# Designing a minibinder for a Lactiplantibacillus YoeB toxin

The target is a YoeB family toxin of a type II toxin-antitoxin system from Lactiplantibacillus.

Target sequence: MIFESLDEIEKLPVKYQVIPYKKVVTKDLPKLDRLNLRSDFDEIVEILRRKPQAHLRHNEKLSGYTSQGQRSMRINQKHRVVFSIGKTEVFIWSAWGHYTKR

Starting binder sequence: QSNELYKAVEDFLKSPIGATEAAKYLSDGDKKILAPYLKFMYNVNKSNFSKEQIEKIKKLIEELKKQ

Backbone model:
Amino acid sequence: MIFESLDEIEKLPVKYQVIPYKKVVTKDLPKLDRLNLRSDFDEIVEILRRKPQAHLRHNEKLSGYTSQGQRSMRINQKHRVVFSIGKTEVFIWSAWGHYTKR
Amino acid sequence: QSNELYKAVEDFLKSPIGATEAAKYLSDGDKKILAPYLKFMYNVNKSNFSKEQIEKIKKLIEELKKQ
């Protein structure tokens, strides 16, 4: 696949549960709401529940000593969604801030 | 590190305990965390649950609105 588009991803069947860590729903999402960034987060969720490996939103593997298996997608220049991909789940660990490689 | 909330909701959905009974054991602090979590799970993951499980989630969300 040379490139992927959101329109094509949205036609795919839902294959994953998206499971947020508690700080995502209690802290991160309220902050995104205040910045009017919720729609960007929701778009990422629609990608994650269908094809979490899709080459959209600067999807990249995080490297570093504590981040084995984690990936990120950009909400904007400042904020990322950090997630990991299981067999039938995508776990969201963070939706606020910028993961810095170490 | 651990996703204790995910496991607790999974256990509830597998149990015979209904939403009204489950809600009786929740502190106010538990409700503040659980409510936004269940709304997320319902809105995003509805297609991954059985009809019975969806009804349990909906009833628990409604019970958490009382009070």

Every structure and binding outcome here is computed rather than measured.

## Around the target's Gln17–Pro20 strand

How does Y6W + N45L, in binder helices 1 and 3, compare with the starting design?

Prediction: The mutant underperforms badly in silico and cannot be placed reliably. In the parent sequence, Tyr6 rests on target Ile19, while Asn45 touches target Gln17 and hydrogen-bonds to the Val18 backbone. Leucine's side chain cannot make that bond, though either mutation could be responsible.

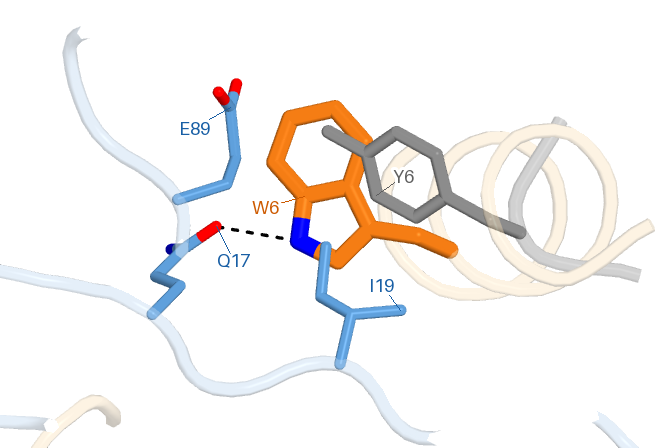
Y6W beside target Gln17, Ile19 and Glu89, with the old side chain gray, the new one orange and target residues blue. In every panel, a dashed line is a polar contact in that particular model; the text goes by what most predictions agree on, which may be fewer bonds.

What does N3F do in the binder's N-terminal loop?

Prediction: It is predicted to be tolerated, with no clear gain, and is not kept. Asn3 only grazes target Phe91, whereas Phe3 lies against Ile19, Pro20, Tyr21, Phe91 and Trp93. The contacts do not explain why this broader packing brings no benefit.

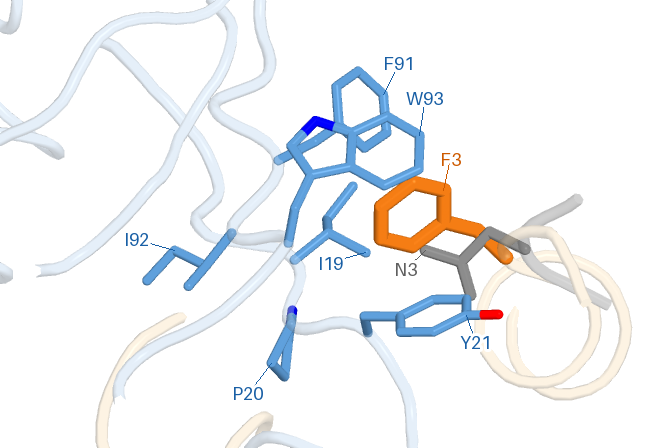
N3F with target Ile19, Pro20, Tyr21, Phe91 and Trp93.

How does N45F fare in helix 3?

Prediction: It is computed to be strongly unfavorable, leaving no dependable binding mode. A strand's backbone offers polar partners to a small amide like Asn45. Phenylalanine probably fails because it cannot hydrogen-bond to target Val18, and its bulk may add crowding.

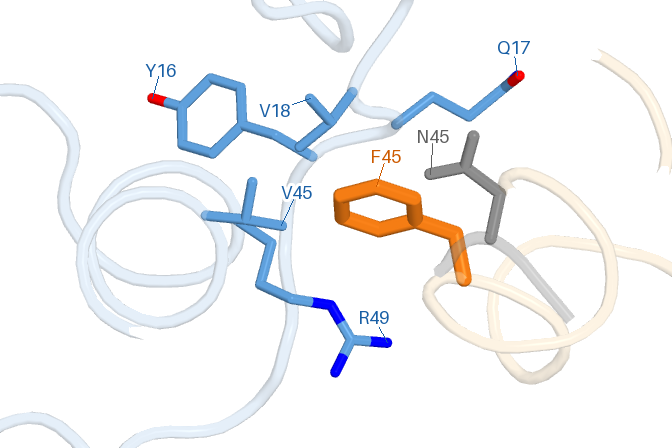
N45F overlaid on the parent's pose, near target Gln17, Val18 and Arg49.

What follows from L5Y + Y6L in helix 1?

Prediction: The pair is computed to be neutral, and the parent sequence stays. Leu5 brushes target Lys22, while Tyr5 makes no lasting contact. Leu6 still packs against target Ile19, suggesting that this contact needs no ring, and binder Met41 picks up target Gln17.

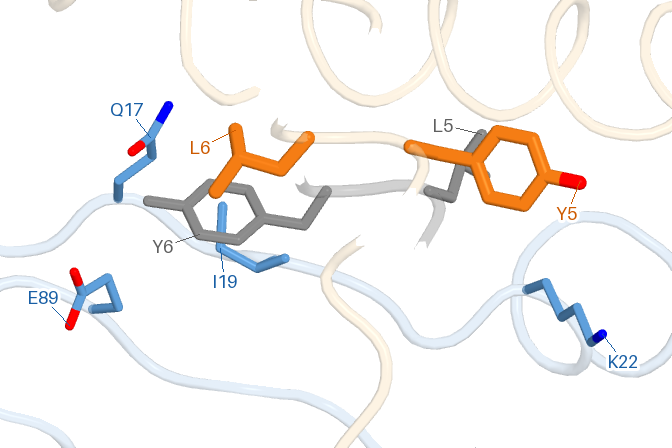
L5Y + Y6L with target Gln17, Ile19 and Lys22.

What is the effect of V44P in helix 3?

Prediction: It is predicted to be severely damaging, and no trustworthy complex forms. Val44 sits against target Val18 and Val45, and its backbone hydrogen-bonds to target Arg49. Proline tends to distort helices and may disrupt this whole arrangement.

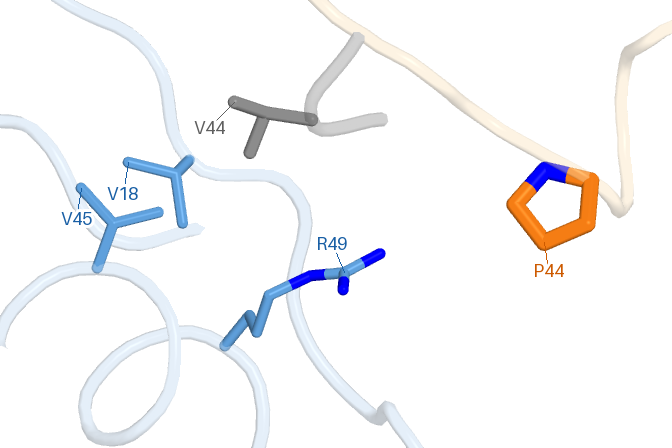
V44P superimposed on the parent's pose, with target Val18, Val45 and Arg49.

## Helix 3 and the target's Val14–Tyr16 loop

How does N45D + N48V perform?

Prediction: The mutant is far less likely to bind, by the model, and its placement is uncertain. Both original asparagines touch target Gln17. Aspartate resembles Asn45 in shape but lacks its hydrogen-bond donor, a plausible problem beside the Val18 backbone. The valine's share is unresolved.

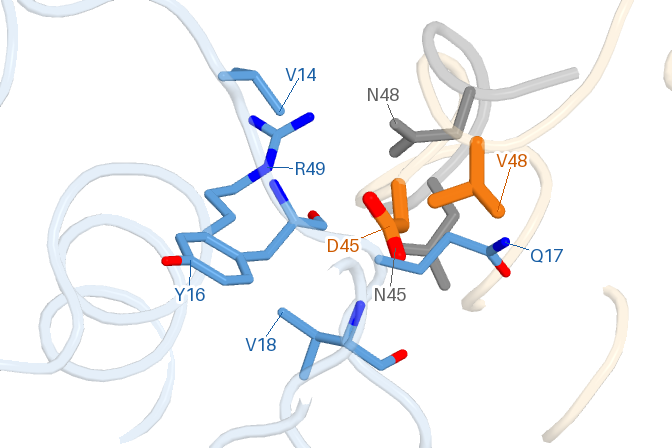
N45D + N48V laid over the parent's pose, near target Tyr16, Gln17 and Val18.

What happens with N48F?

Prediction: It outperforms the parent sequence by a wide margin in silico and becomes the new parent. Asn48 reaches only target Gln17, while Phe48 spreads across Val14, Lys15, Tyr16 and Gln17. The broad ring probably buries loop surface that asparagine leaves exposed. Binder Gln1 also gains target Trp93, and Met41 gains target Ile19.

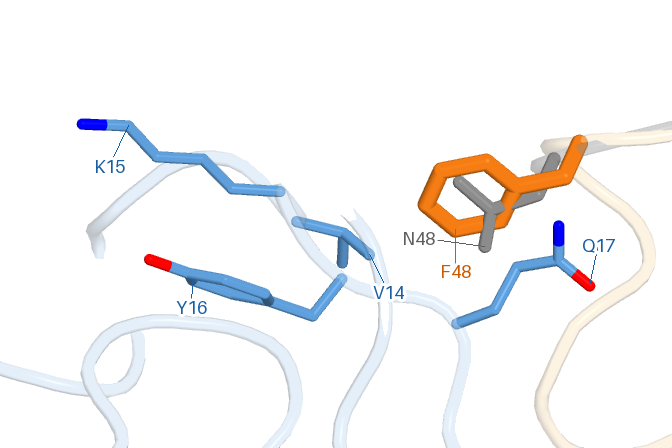
N48F with target Val14, Lys15, Tyr16 and Gln17.

How does Q1L + F48V compare with this parent sequence?

Prediction: It is computed to be unfavorable and is dropped. At the N-terminus, Leu1 keeps Gln1's contact with target Trp93 and adds Phe91. Val48, however, loses the loop and only skims target Gln17, while binder Met41 trades Ile19 for Gln17. The lost loop coverage is the likelier cause.

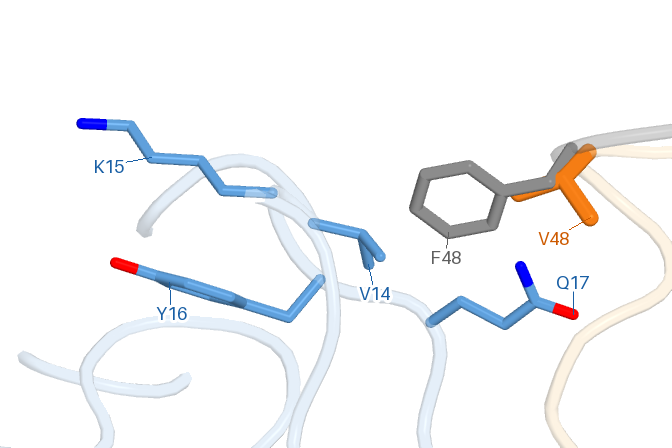
F48V beside target Val14, Lys15, Tyr16 and Gln17.

## Along helix 3, from Ile33 to Phe48

What does I33V + N45D do?

Prediction: The pair is predicted to be highly damaging, with no reliable docking. Valine shortens Ile33, which leans on Lys22 and Thr26 in a target helix. Aspartate again replaces the amide bonded to target Val18, making it the stronger suspect, although neither mutation is tested alone.

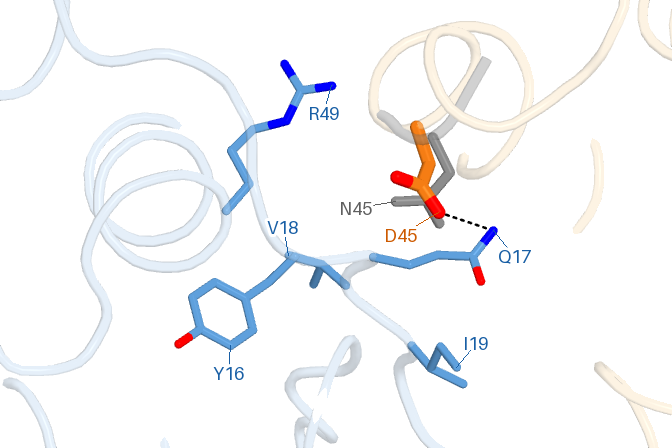
N45D with target Gln17, Val18 and Arg49.

How does Y37I fare?

Prediction: It underperforms in silico. Tyr37 covers target Pro20 and Val25, but Ile37 retains only Val25. Aromatic rings pack well against proline, which may explain the preference. Binder Tyr6 gains target Gln17 and Pro20, but Gln1, Phe40 and Met41 lose target Trp93, Leu29 and Ile19, respectively.

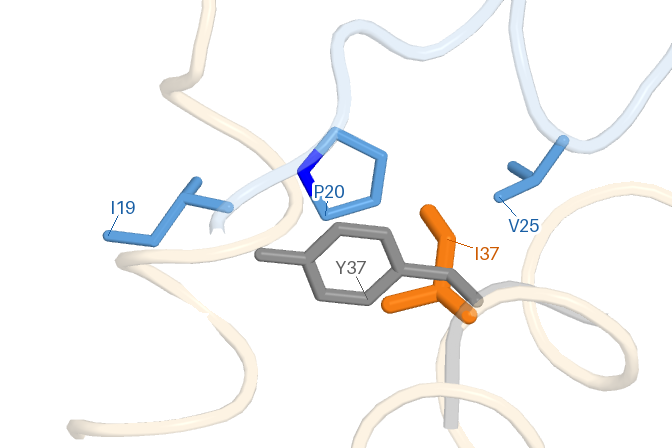
Y37I near target Ile19, Pro20 and Val25.

What comes of M41A + V44P?

Prediction: By the model, this mutant is much less likely to bind and has no well-defined position. Alanine removes the Met41 side chain that meets target Ile19. Because V44P alone has a similar effect on the starting design, little can be learned about position 41.

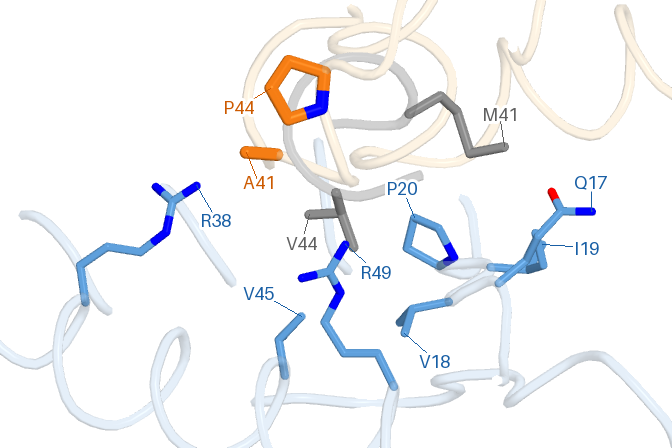
M41A + V44P overlaid on the parent's pose, with target Val18, Ile19, Val45 and Arg49.

What is the result of Y6A + F48Y?

Prediction: The mutant is computed to be unfavorable. Ala6 gives up target Ile19. Tyr48 hydrogen-bonds to the backbone of target Lys15 and Tyr16 and packs against Tyr16 and Gln17, but leaves Val14. Binder Phe40 and Met41 also lose Leu29 and Ile19. The new hydrogen bonds apparently cannot offset these losses, and neither mutation can be singled out.

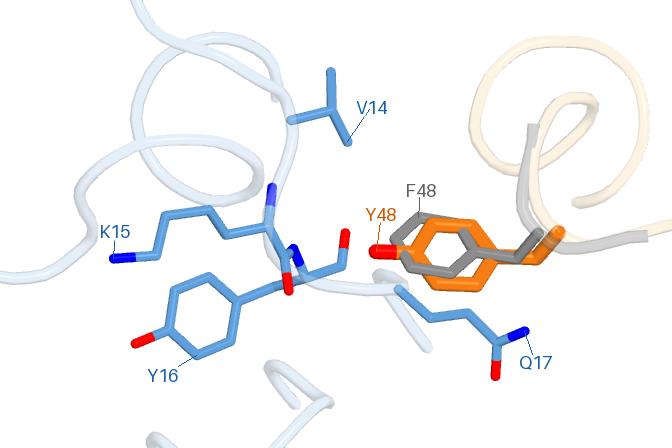
F48Y with target Val14, Lys15, Tyr16 and Gln17.

How does F40I perform?

Prediction: It is predicted to be very damaging. Phe40 fills a hydrophobic pocket formed by target Val18, Pro20, Val25, Leu29 and Phe41, whereas Ile40 reaches only Pro20. Binder Met41 also loses Ile19, and small gains at Gln1 and Val44 do not compensate. Greasiness alone seems insufficient without the ring's size and shape.

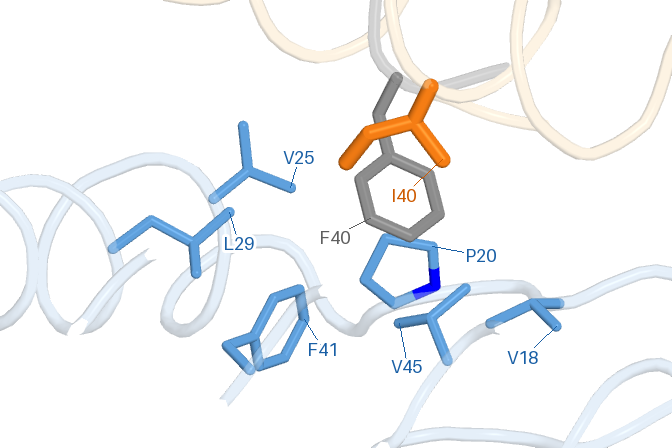
F40I among target Val18, Pro20, Val25, Leu29 and Phe41.

What does L5W + F48S do?

Prediction: It underperforms heavily in silico. Trp5 contacts target Lys22, just as Leu5 does in this parent sequence. Ser48 keeps only target Gln17, and binder Gln1 loses Trp93. As with Val48, a small side chain uncovers the loop, which probably accounts for much of the decline.

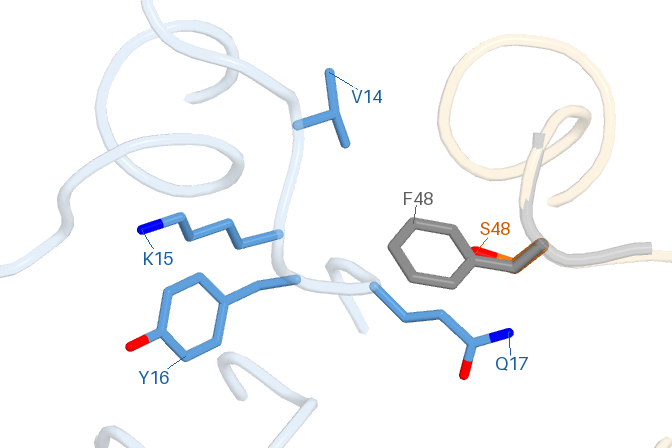
F48S near target Val14, Lys15, Tyr16 and Gln17.

## The N-terminal loop and the middle of helix 3

How does N3F + P36L compare with the parent sequence?

Prediction: The pair is predicted to be advantageous and becomes the new parent. Phe3 trades Asn3's hydrogen bond to the target Pro20 backbone for packing on Ile19, Pro20, Tyr21, Phe91 and Trp93. Leu36 keeps Pro36's contact with target Val25, adds Thr26 and may suit a helix better. Binder Tyr6 gains Phe91, and Gln1 exchanges Trp93 for a backbone hydrogen bond to Tyr21. N3F alone is neutral on the starting design and P36L is never isolated, so the credit cannot be divided.

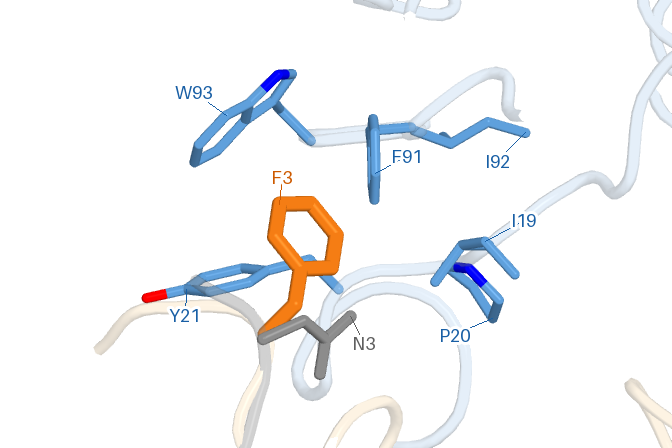
N3F beside target Ile19, Pro20, Tyr21, Phe91 and Trp93.

What is the effect of Y37F + N43R?

Prediction: It is predicted to be tolerated without improving matters, so it is not adopted. Phe37 still packs against target Pro20, suggesting that the hydroxyl is dispensable. Asn43 has no consistent partner, while Arg43 forms a salt bridge with target Asp42 but sits near the positive Arg38, so attraction and repulsion may cancel. Binder Gln1 loses its bond to Tyr21.

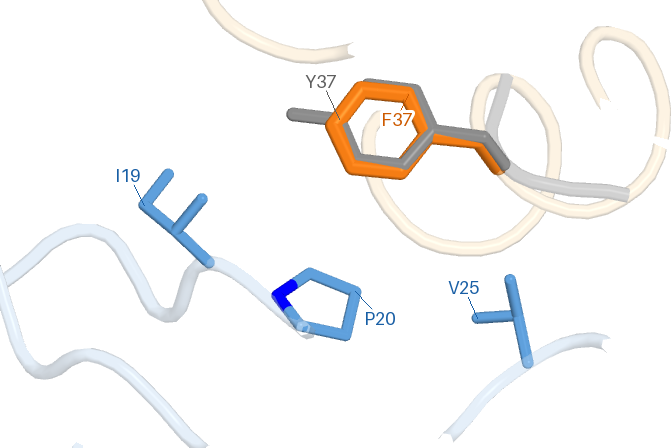
Y37F with target Ile19, Pro20 and Val25.

How does L36H + F40L fare?

Prediction: It is computed to be strongly unfavorable, with no credible bound arrangement. Histidine brings polarity where Leu36 meets target Val25 and Thr26, and leucine removes the Phe40 ring from its pocket. The F40I result points toward the lost ring, but His36 may contribute.

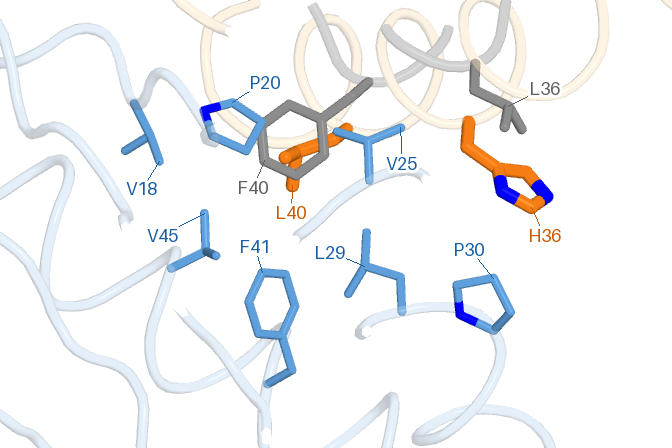
L36H + F40L near target Val18, Pro20, Val25, Leu29 and Phe41.

## What this target wants from a binder

The best design carries N3F + P36L + N48F. It far outperforms the starting design in silico, with a confidently predicted interface.

Final binder sequence: QSFELYKAVEDFLKSPIGATEAAKYLSDGDKKILALYLKFMYNVNKSFFSKEQIEKIKKLIEELKKQ

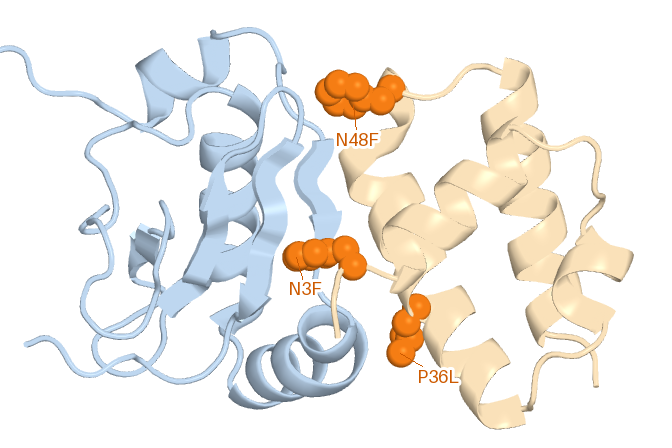
The whole final complex, with the target pale blue, the binder pale orange and side chains that differ from the start as orange spheres.

The predictions favor an interface carried by binder helix 3. Phe40 fills the target's hydrophobic pocket, and Phe48 covers its Val14–Tyr16 loop. Between them, nonpolar Val44 meets target Val18 and Val45, and Asn45 offers a small, neutral amide to the Val18 backbone.

Around this core, the model favors an aromatic residue at binder position 37, against target Pro20. Phe3 and Leu36 are supported as a pair, and tyrosine or leucine at position 6 maintains contact with target Ile19.

The predictions argue against aliphatic replacements for Phe40, small side chains at 48, proline at 44, and hydrophobic or acidic replacements for Asn45. Extra contacts or a new salt bridge do not by themselves guarantee better predicted binding.